# Fitting a minibinder to a bacterial minor capsid protein

How does a binder grip a helix that offers so little to hold? This site on a bacterial minor capsid protein displays glycines, alanines and other nonpolar residues, bordered by glutamates and lysines. A partner must cover that shallow, greasy surface while accommodating its charged rim.

All structures and outcomes here are computed predictions, not laboratory measurements.

Target: MYRYLDKLLEAEKKKIRSAFNRVSVMGFDELNVINTRKTTASMYDKFLEENEALYLKAAKDAYRKAVKAAKAEGYEGEEEEINGAFVVGLLAGYNLVTGYLYGKEADRKRLRLNEQIYTAREYGNRNMFQDSLRRAANLWWTQTTQYGISAVDEATVKGFTDMGVERVQWIAADDEKTCPTCGARDNKIYKIQDLPPKPHYGCRCYIVPVKTKE

Starting 92-residue binder, our first working design: MQKPFYKMRKAGMKAYEIAKKDPKKGLIEFLEKYIEIAEEEGFEERAKKVKNKLEKLSKRELRKYKRIQKKLEKNSNNENVAKLLKFFRKFF

Predicted structure:
């Protein structure tokens, strides 16, 4: 279910690491710190563009797989193209849950990183500089992963719904079975409109369609 | 899976279909649905912010939305998705 997403995420992780490494190499002691503001603005704008592309690709792939899986179980229905409106709706929904506007969240992270860099420079503390960059990269990676999983999950629900799937079976991935809530849901059957929310960030539990006659 | 995601995803798709024929109506329906969902979930400050922006919706903003919507209808690629999300930053 998440195999293509994980491939996209690994490629993006390398881009994130490379971008933060370039900031690290800019230099700590020189006038390059004065240019840090412009560099981080450019970096986070690029991350936003890359993430939006990632979510659209992941959603289209997940939708196609969901439709194929539903058809394999005897469902037929009208397919409806995944497009940019889906991604906008997804990110607006995530804003409601998290309390942060997608783009404003990036601005907050960028501005906080800038302040941490300036503080590290003021104290002459290279370890603080490196730690700030590492933590900012990890925070952005965490957000990228969570939004990517949400894109796959919502596109899967759309694909099953479009094909007329009414009931789905919850499948807990091996690493999710240690979560008491996810473990308790494993193999349970739900009406698709009654699916409970995932209990934690990064949850890789997925759903499969129940055959048309149960 | 999460109710707000599902409701907003459906609102986005519905607004897109409406906007093909009437971009203003599509945009307003999307923003009104966001307000409704935010109020239902108890996010009153977010609902108030979007409500205020909707009340102050200018002709210039509507023309910009119309252009972006037409591009998205023609090609649902990453560039056009980014333009639509950038437009909505001012409302959320």
């Amino acid at each position: 279910m998440y195999r293509y997403l994980d491939k996209l995420l690994e490629a993006e992780k390398k881009k994130i690491r490379s971008a933060f490494n370039r900031v690290s190499v800019m230099g700590f002691d020189e006038l390059n710190v004065i240019n840090t503001r412009k560099t981080t603005a450019s970096m986070y704008d690029k991350f936003l563009e890359e993430n939006e592309a990632l979510y659209l690709k992941a959603a289209k792939d997940a939708y196609r797989k969901a439709v194929k899986a539903a058809k394999a179980e005897g469902y037929e229905g009208e397919e409806e193209e995944i497009n940019g409106a889906f991604v906008v709706g997804l990110l607006a929904g995530y804003n409601l849950v998290t309390g942060y506007l997608y783009g404003k969240e990036a601005d907050r992270k960028r501005l906080r990183l800038n302040e941490q860099i300036y503080t590290a420079r003021e104290y002459g503390n290279r370890n603080m500089f490196q730690d700030s960059l590492r933590r900012a990269a990890n925070l952005w990676w965490t957000q990228t992963t969570q939004y990517g999983i949400s894109a796959v999950d919502e596109a899967t629900v759309k694909g099953f719904t479009d094909m007329g799937v009414e009931r789905v079976q919850w499948i807990a991935a091996d690493d999710e079975k240690t979560c008491p809530t996810c473990g308790a849901r494993d193999n349970k059957i739900y009406k698709i409109q009654d699916l409970p929310p995932k209990p934690h960030y990064g949850c890789r539990c997925y759903i499969v369609p129940v055959k048309t006659k149960e | 899976m999460q109710k707000p995601f599902y409701k907003m995803r459906k609102a986005g798709m519905k607004a897109y279909e409406i906007a093909k024929k009437d971009p203003k109506k599509g945009l307003i329906e999307f923003l009104e649905k966001y307000i409704e969902i935010a109020e239902e979930e108890g996010f009153e400050e977010r609902a108030k912010k979007v409500k205020n922006k909707l009340e102050k919706l200018s002709k210039r903003e509507l023309r910009k939305y119309k252009r972006i919507q037409k591009k998205l209808e023609k090609n649902s690629n990453n560039e056009n998705v980014a333009k639509l999300l950038k437009f909505f930053r001012k409302f959320f």

## Round 1: p.Leu72Arg

Problem: What is the predicted effect of p.Leu72Arg on binding?

Solution: Neutral. Binder Leu72 only grazes target Gly84, so there may be little to lose, though the arginine variant cannot be placed reliably. Leucine stays.

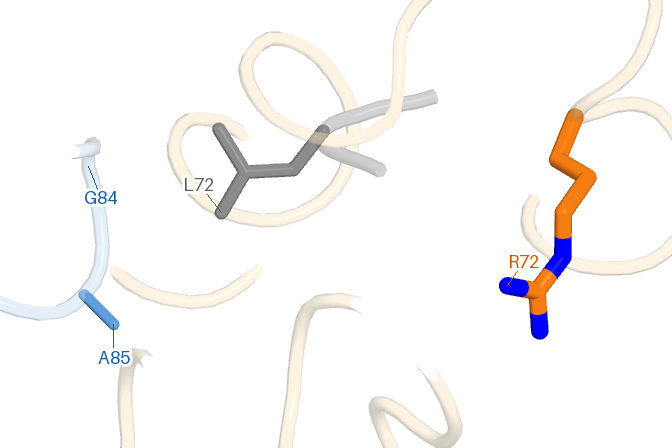
p.Leu72Arg near target Gly84 and Ala85, with the old side chain gray, the new orange and target residues blue. In every panel, a dashed line is a polar contact in that particular model; the text counts only contacts that most of the models share.

## Round 2: p.Phe92Leu

Problem: Does the p.Phe92Leu variant lose predicted affinity?

Solution: No, it is roughly preserved. At the binder's tip, leucine keeps target Ala92, gives up Leu101 and adds a backbone hydrogen bond to Asn95. Binder Arg46 loses its bond to target Leu96. These changes may cancel, and phenylalanine stays.

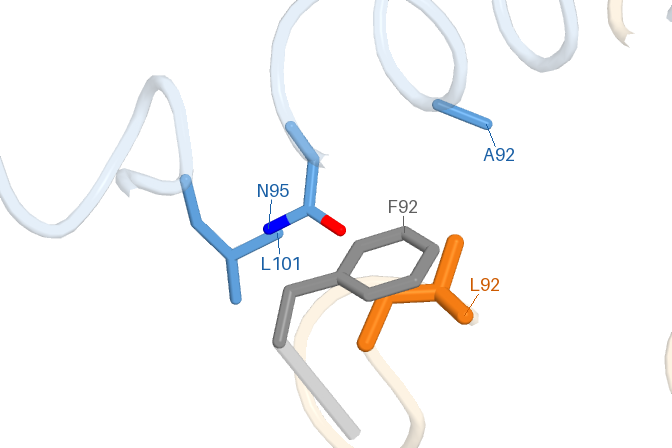
p.Phe92Leu with target Ala92, Asn95 and Leu101.

## Round 3: p.Phe30Trp

Problem: Assume p.Phe30Trp is introduced. Is binding predicted to drop?

Solution: Yes, it is. Phe30, in the binder's second helix, rests on target Val88. The larger indole may not fit, but the variant's placement is too uncertain to tell.

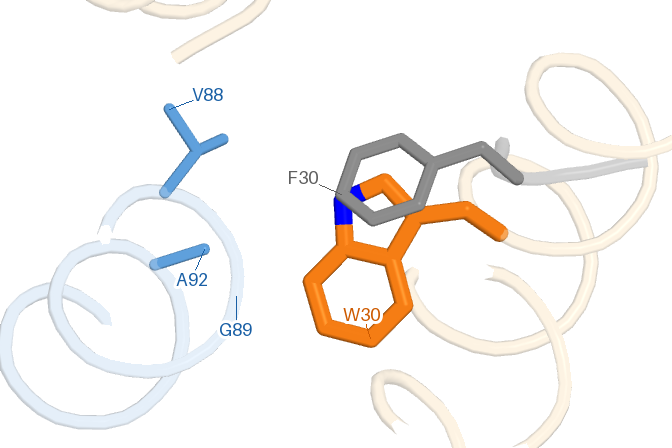
p.Phe30Trp with target Val88, Gly89 and Ala92.

## Round 4: p.Ser76Met

Problem: Does p.Ser76Met hurt predicted binding?

Solution: Yes, it hurts. Binder loop residue Ser76 brushes target Leu56, Lys60, Asn83 and Gly84. A small polar residue may suit this edge better, although methionine yields no dependable pose.

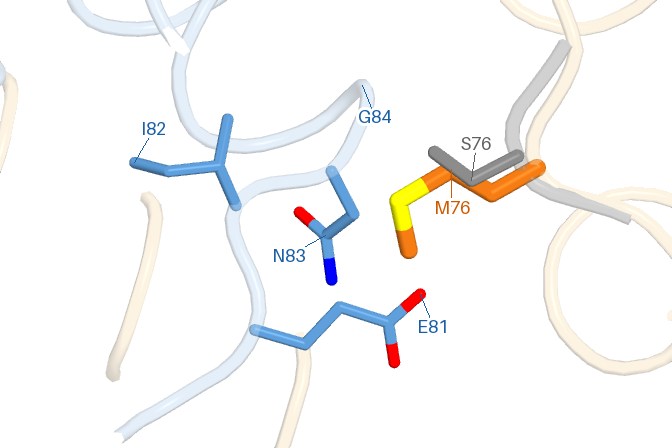
p.Ser76Met overlaid on the earlier pose, near target Glu81, Ile82, Asn83 and Gly84.

## Round 5: p.Met8His

Problem: How is p.Met8His expected to fare against the working design?

Solution: It fares worse. Met8, in the binder's first helix, covers target Ala92, Gly93 and Leu96. A rigid, polar ring plausibly suits that patch less than a flexible chain, but its position remains unresolved.

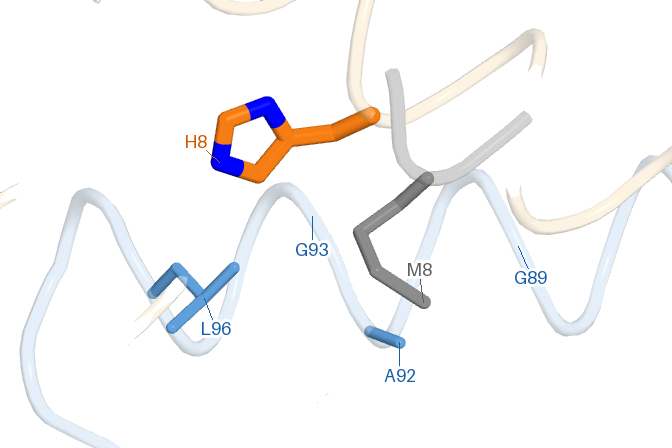
p.Met8His overlaid on the earlier pose, near target Gly89, Ala92, Gly93 and Leu96.

## Round 6: p.Phe5Ile

Problem: Does p.Phe5Ile bring stronger predicted binding than the working design has?

Solution: Yes, far stronger. In the first helix, isoleucine retains phenylalanine's contacts with target Gly93, Tyr94, Val97 and Glu154, dropping Leu90. The compact side chain may let the helices sit more snugly. This becomes the working design.

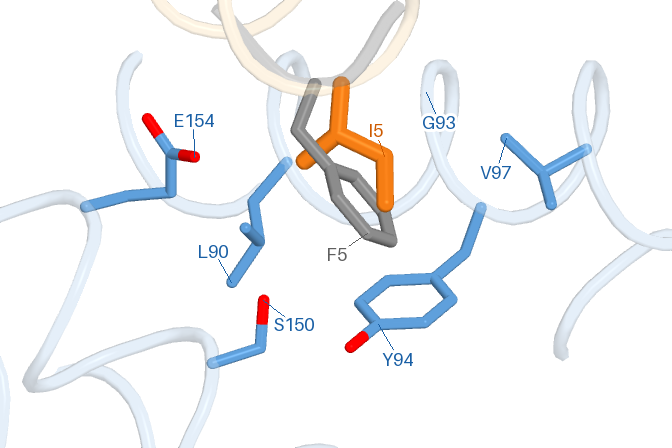
p.Phe5Ile with target Leu90, Gly93, Tyr94, Val97, Ser150 and Glu154.

## Round 7: p.Leu72Lys

Problem: What does p.Leu72Lys do to predicted binding?

Solution: The effect is strongly negative. Lysine loses leucine's faint touch on target Gly84, and binder Ser76 lets go of target Asn83 and Gly84. Charge alone is a poor explanation, since arginine was neutral in the earlier design.

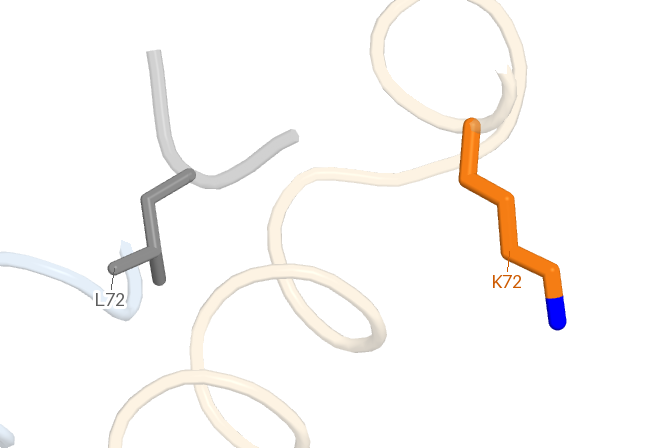
p.Leu72Lys, with no target residue close enough to draw.

## Round 8: p.Met8Ile

Problem: Is the p.Met8Ile variant expected to lose affinity?

Solution: Yes, predicted affinity falls. Isoleucine keeps methionine's partners and adds target Gly89, but despite further new contacts elsewhere, binder Tyr34 loses its hydrogen bond to target Asn95. With histidine also worse, this position seems to prefer a flexible, unbranched chain.

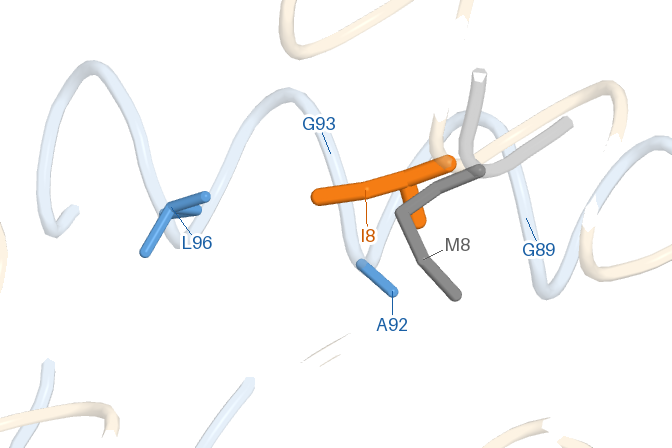
p.Met8Ile with target Gly89, Ala92, Gly93 and Leu96.

## Round 9: p.Met13Phe + p.Phe43Trp + p.Phe92Tyr

Problem: Suppose we introduce p.Met13Phe + p.Phe43Trp + p.Phe92Tyr. Should predicted binding drop?

Solution: Yes, steeply. Binder Phe13 keeps target Phe86 but trades Glu80, Asn83 and Ala85 for Lys158. Binder Trp43 adds target Val97 to Leu96, while binder Tyr92 remains on target Ala92. The pose shifts, perhaps from added bulk, and no single substitution can be blamed.

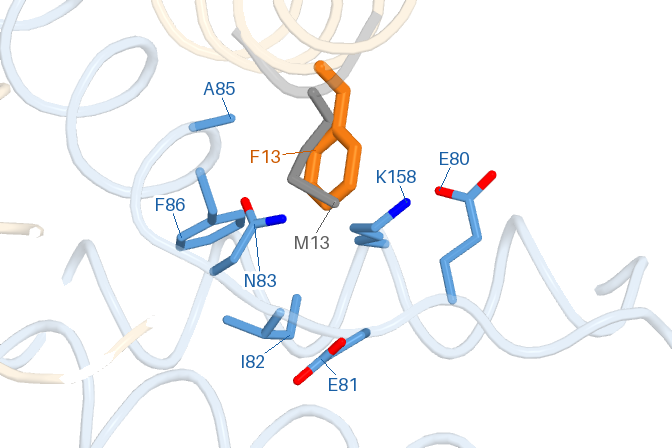
p.Met13Phe with target Glu80, Glu81, Ile82, Asn83, Ala85, Phe86 and Lys158.

## Round 10: p.Phe88His

Problem: Is p.Phe88His predicted to hurt binding?

Solution: No, it helps. Either ring, in the binder's fifth helix, lies against target Val88, and binder Ser76 actually loses its hold on target Asn83 and Gly84. The contacts do not explain the gain. Histidine joins the working design.

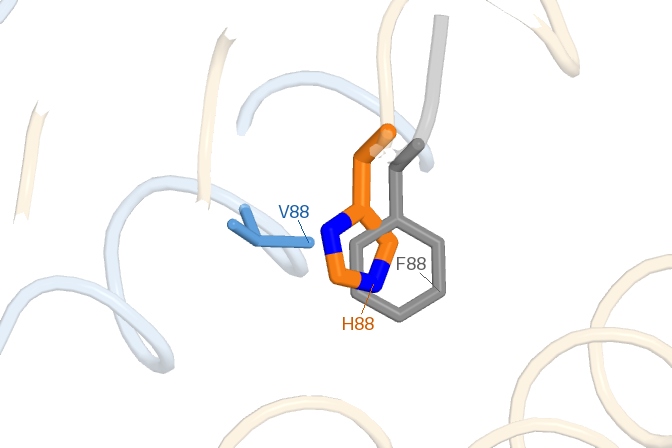
p.Phe88His with target Val88.

## Round 11: p.Phe30Tyr

Problem: Briefly, how does p.Phe30Tyr compare with the working design in prediction?

Solution: It fares far worse. Binder Phe30 now covers target Val88, Gly89 and Ala92, whereas tyrosine keeps only Val88. The pose shifts, and binder Met1 and Met13 lose contacts. Like tryptophan, tyrosine adds size and a polar group, which this nonpolar patch apparently resists.

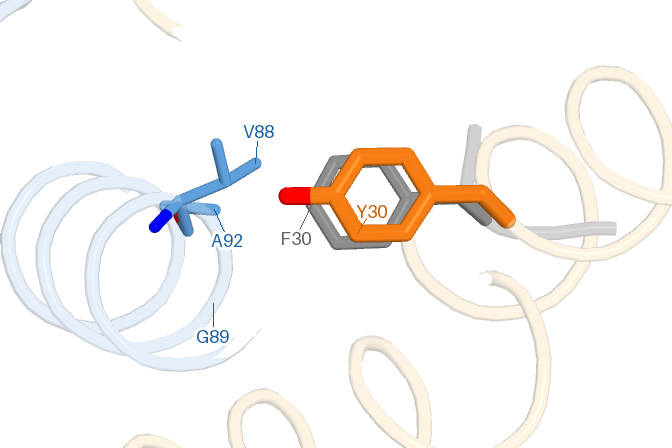
p.Phe30Tyr with target Val88, Gly89 and Ala92.

## Round 12: p.Ala38Leu

Problem: Does p.Ala38Leu strengthen modelled binding?

Solution: No, it weakens. Ala38, in the binder's second helix, sits against target Leu96. Leucine instead meets target Tyr100 and Leu101 in a different pose, suggesting that the original arrangement lacks room for it.

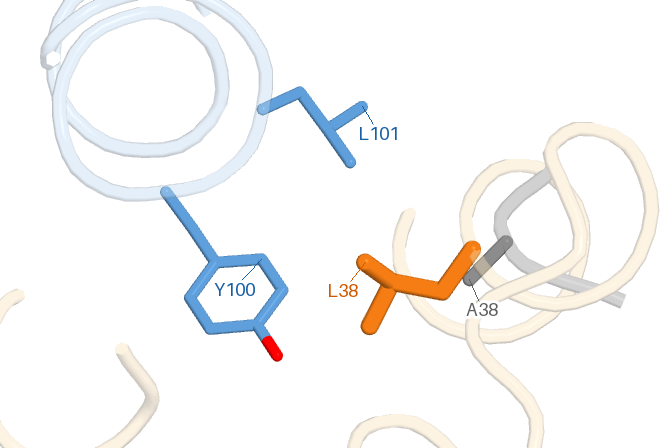
p.Ala38Leu overlaid on the new pose, with target Tyr100 and Leu101.

## Round 13: p.Tyr34Gln

Problem: What is the computed effect of p.Tyr34Gln on binding?

Solution: Strongly negative. Binder Tyr34 both covers target Ala92 and Leu96 and hydrogen-bonds to Asn95. Glutamine makes no lasting contact, and the pose shifts, pulling binder Met1 from target Leu195 and Pro196. Hydrogen-bonding ability without the ring seems insufficient.

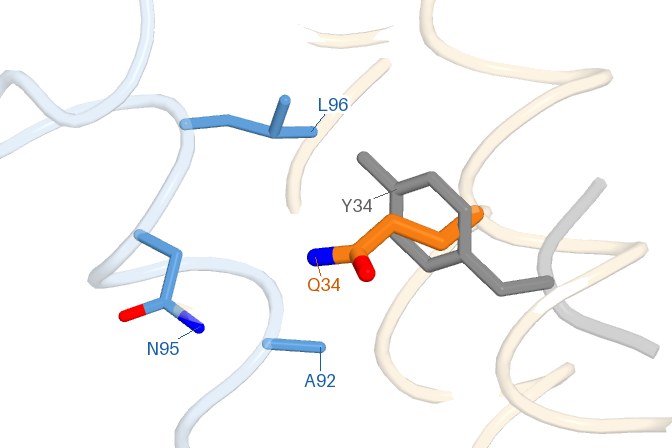
p.Tyr34Gln with target Ala92, Asn95 and Leu96.

## Round 14: p.Glu17Lys + p.Arg46Lys + p.Leu85Ile

Problem: Does p.Glu17Lys + p.Arg46Lys + p.Leu85Ile cost predicted affinity?

Solution: No, it gains affinity in the model. Binder Lys17 replaces a like-charge encounter with target Glu80 by a salt bridge. Binder Lys46 hydrogen-bonds to the target backbone at Asn95 as well as Leu96, but leaves Gly99. Binder Ile85 keeps target Glu52 and Val87, exchanging Val88 for Tyr102. The charge reversal is an appealing explanation, but no variant isolates it. All three enter the working design.

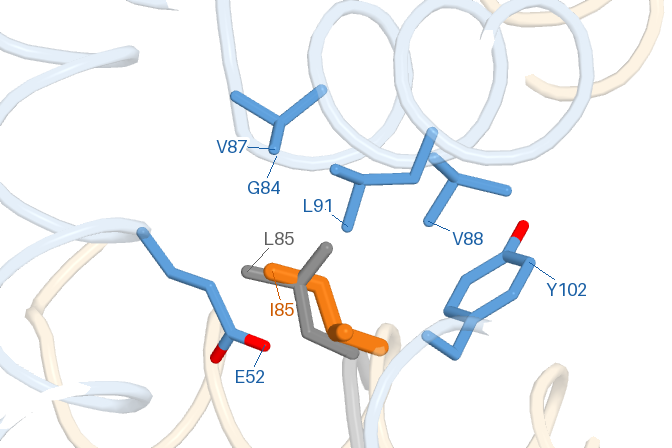
p.Leu85Ile with target Glu52, Gly84, Val87, Val88, Leu91 and Tyr102.

## Round 15: p.Phe43Met + p.Leu72Phe + p.Val81Trp

Problem: Assume p.Phe43Met + p.Leu72Phe + p.Val81Trp. Is binding predicted to fall?

Solution: Yes, sharply. Binder Phe43 lay on target Leu96, Leu72 skimmed target Asn83, and Val81 met target Leu56 and Gly84. None of the replacements holds a stable contact, and the pose shifts. Tryptophan may crowd valine's niche, but the three effects cannot be separated.

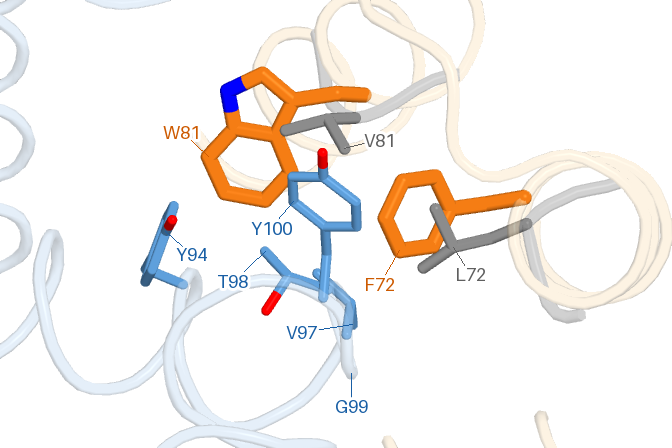
p.Val81Trp + p.Leu72Phe overlaid on the new pose, with target Tyr94, Val97, Thr98, Gly99 and Tyr100.

## Round 16: p.Leu84Tyr

Problem: Does p.Leu84Tyr hurt computed binding?

Solution: No, it is essentially unchanged. Tyrosine, like leucine, covers target Gly84, Ala85 and Val88, suggesting room for a ring. Binder Ile85 gains target Val88 while binder Val81 loses target Gly84. Leucine stays.

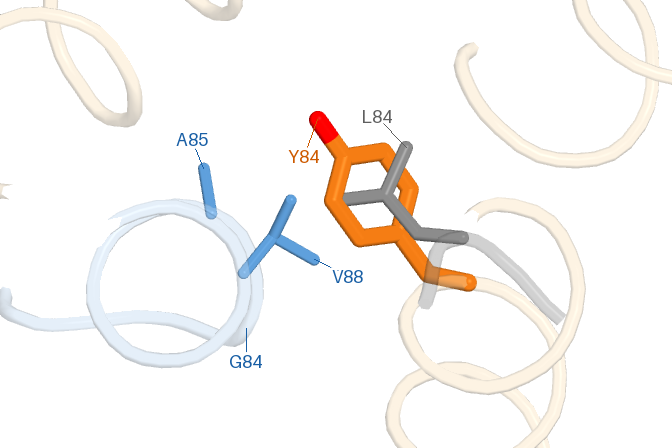
p.Leu84Tyr with target Gly84, Ala85 and Val88.

## The resulting design

The best design comes from round 14 and carries p.Phe5Ile + p.Glu17Lys + p.Arg46Lys + p.Leu85Ile + p.Phe88His. It is predicted to bind far better than the start, with a confidently modelled interface.

Final binder: MQKPIYKMRKAGMKAYKIAKKDPKKGLIEFLEKYIEIAEEEGFEEKAKKVKNKLEKLSKRELRKYKRIQKKLEKNSNNENVAKLIKFHRKFF

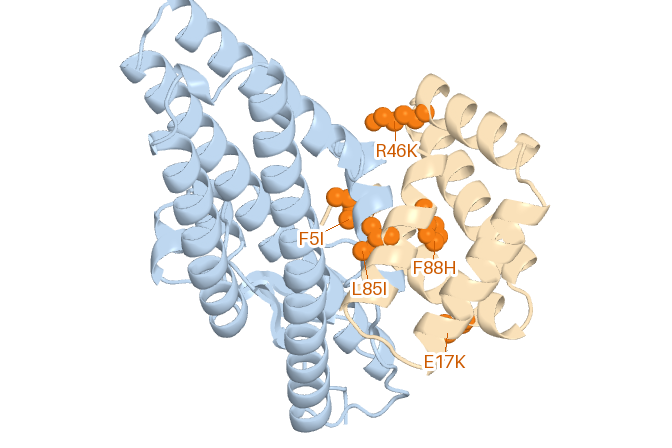
The final complex, with the target pale blue, the binder pale orange and substituted side chains as orange spheres.

## What does this target want?

The predictions favor closely fitted side chains along the target helix from Gly84 to Val97. On the binder, that means compact Ile5, flexible Met8, nonpolar Phe30, small Ala38, and Tyr34 for both packing and a hydrogen bond. Position 88 prefers histidine to phenylalanine, while 84 and 92 tolerate some variation.

At the rim, the favored design pairs binder Arg9, Lys17 and Arg89 with target Glu154, Glu80 and Glu52, respectively, and binder Lys46 with the target backbone, though none is tested alone.

The predictions argue against enlarging binder positions 30, 38 or 76, replacing Met8 or Tyr34, placing lysine at 72, or adding several bulkier rings together. On this shallow surface, fit appears to matter more than size.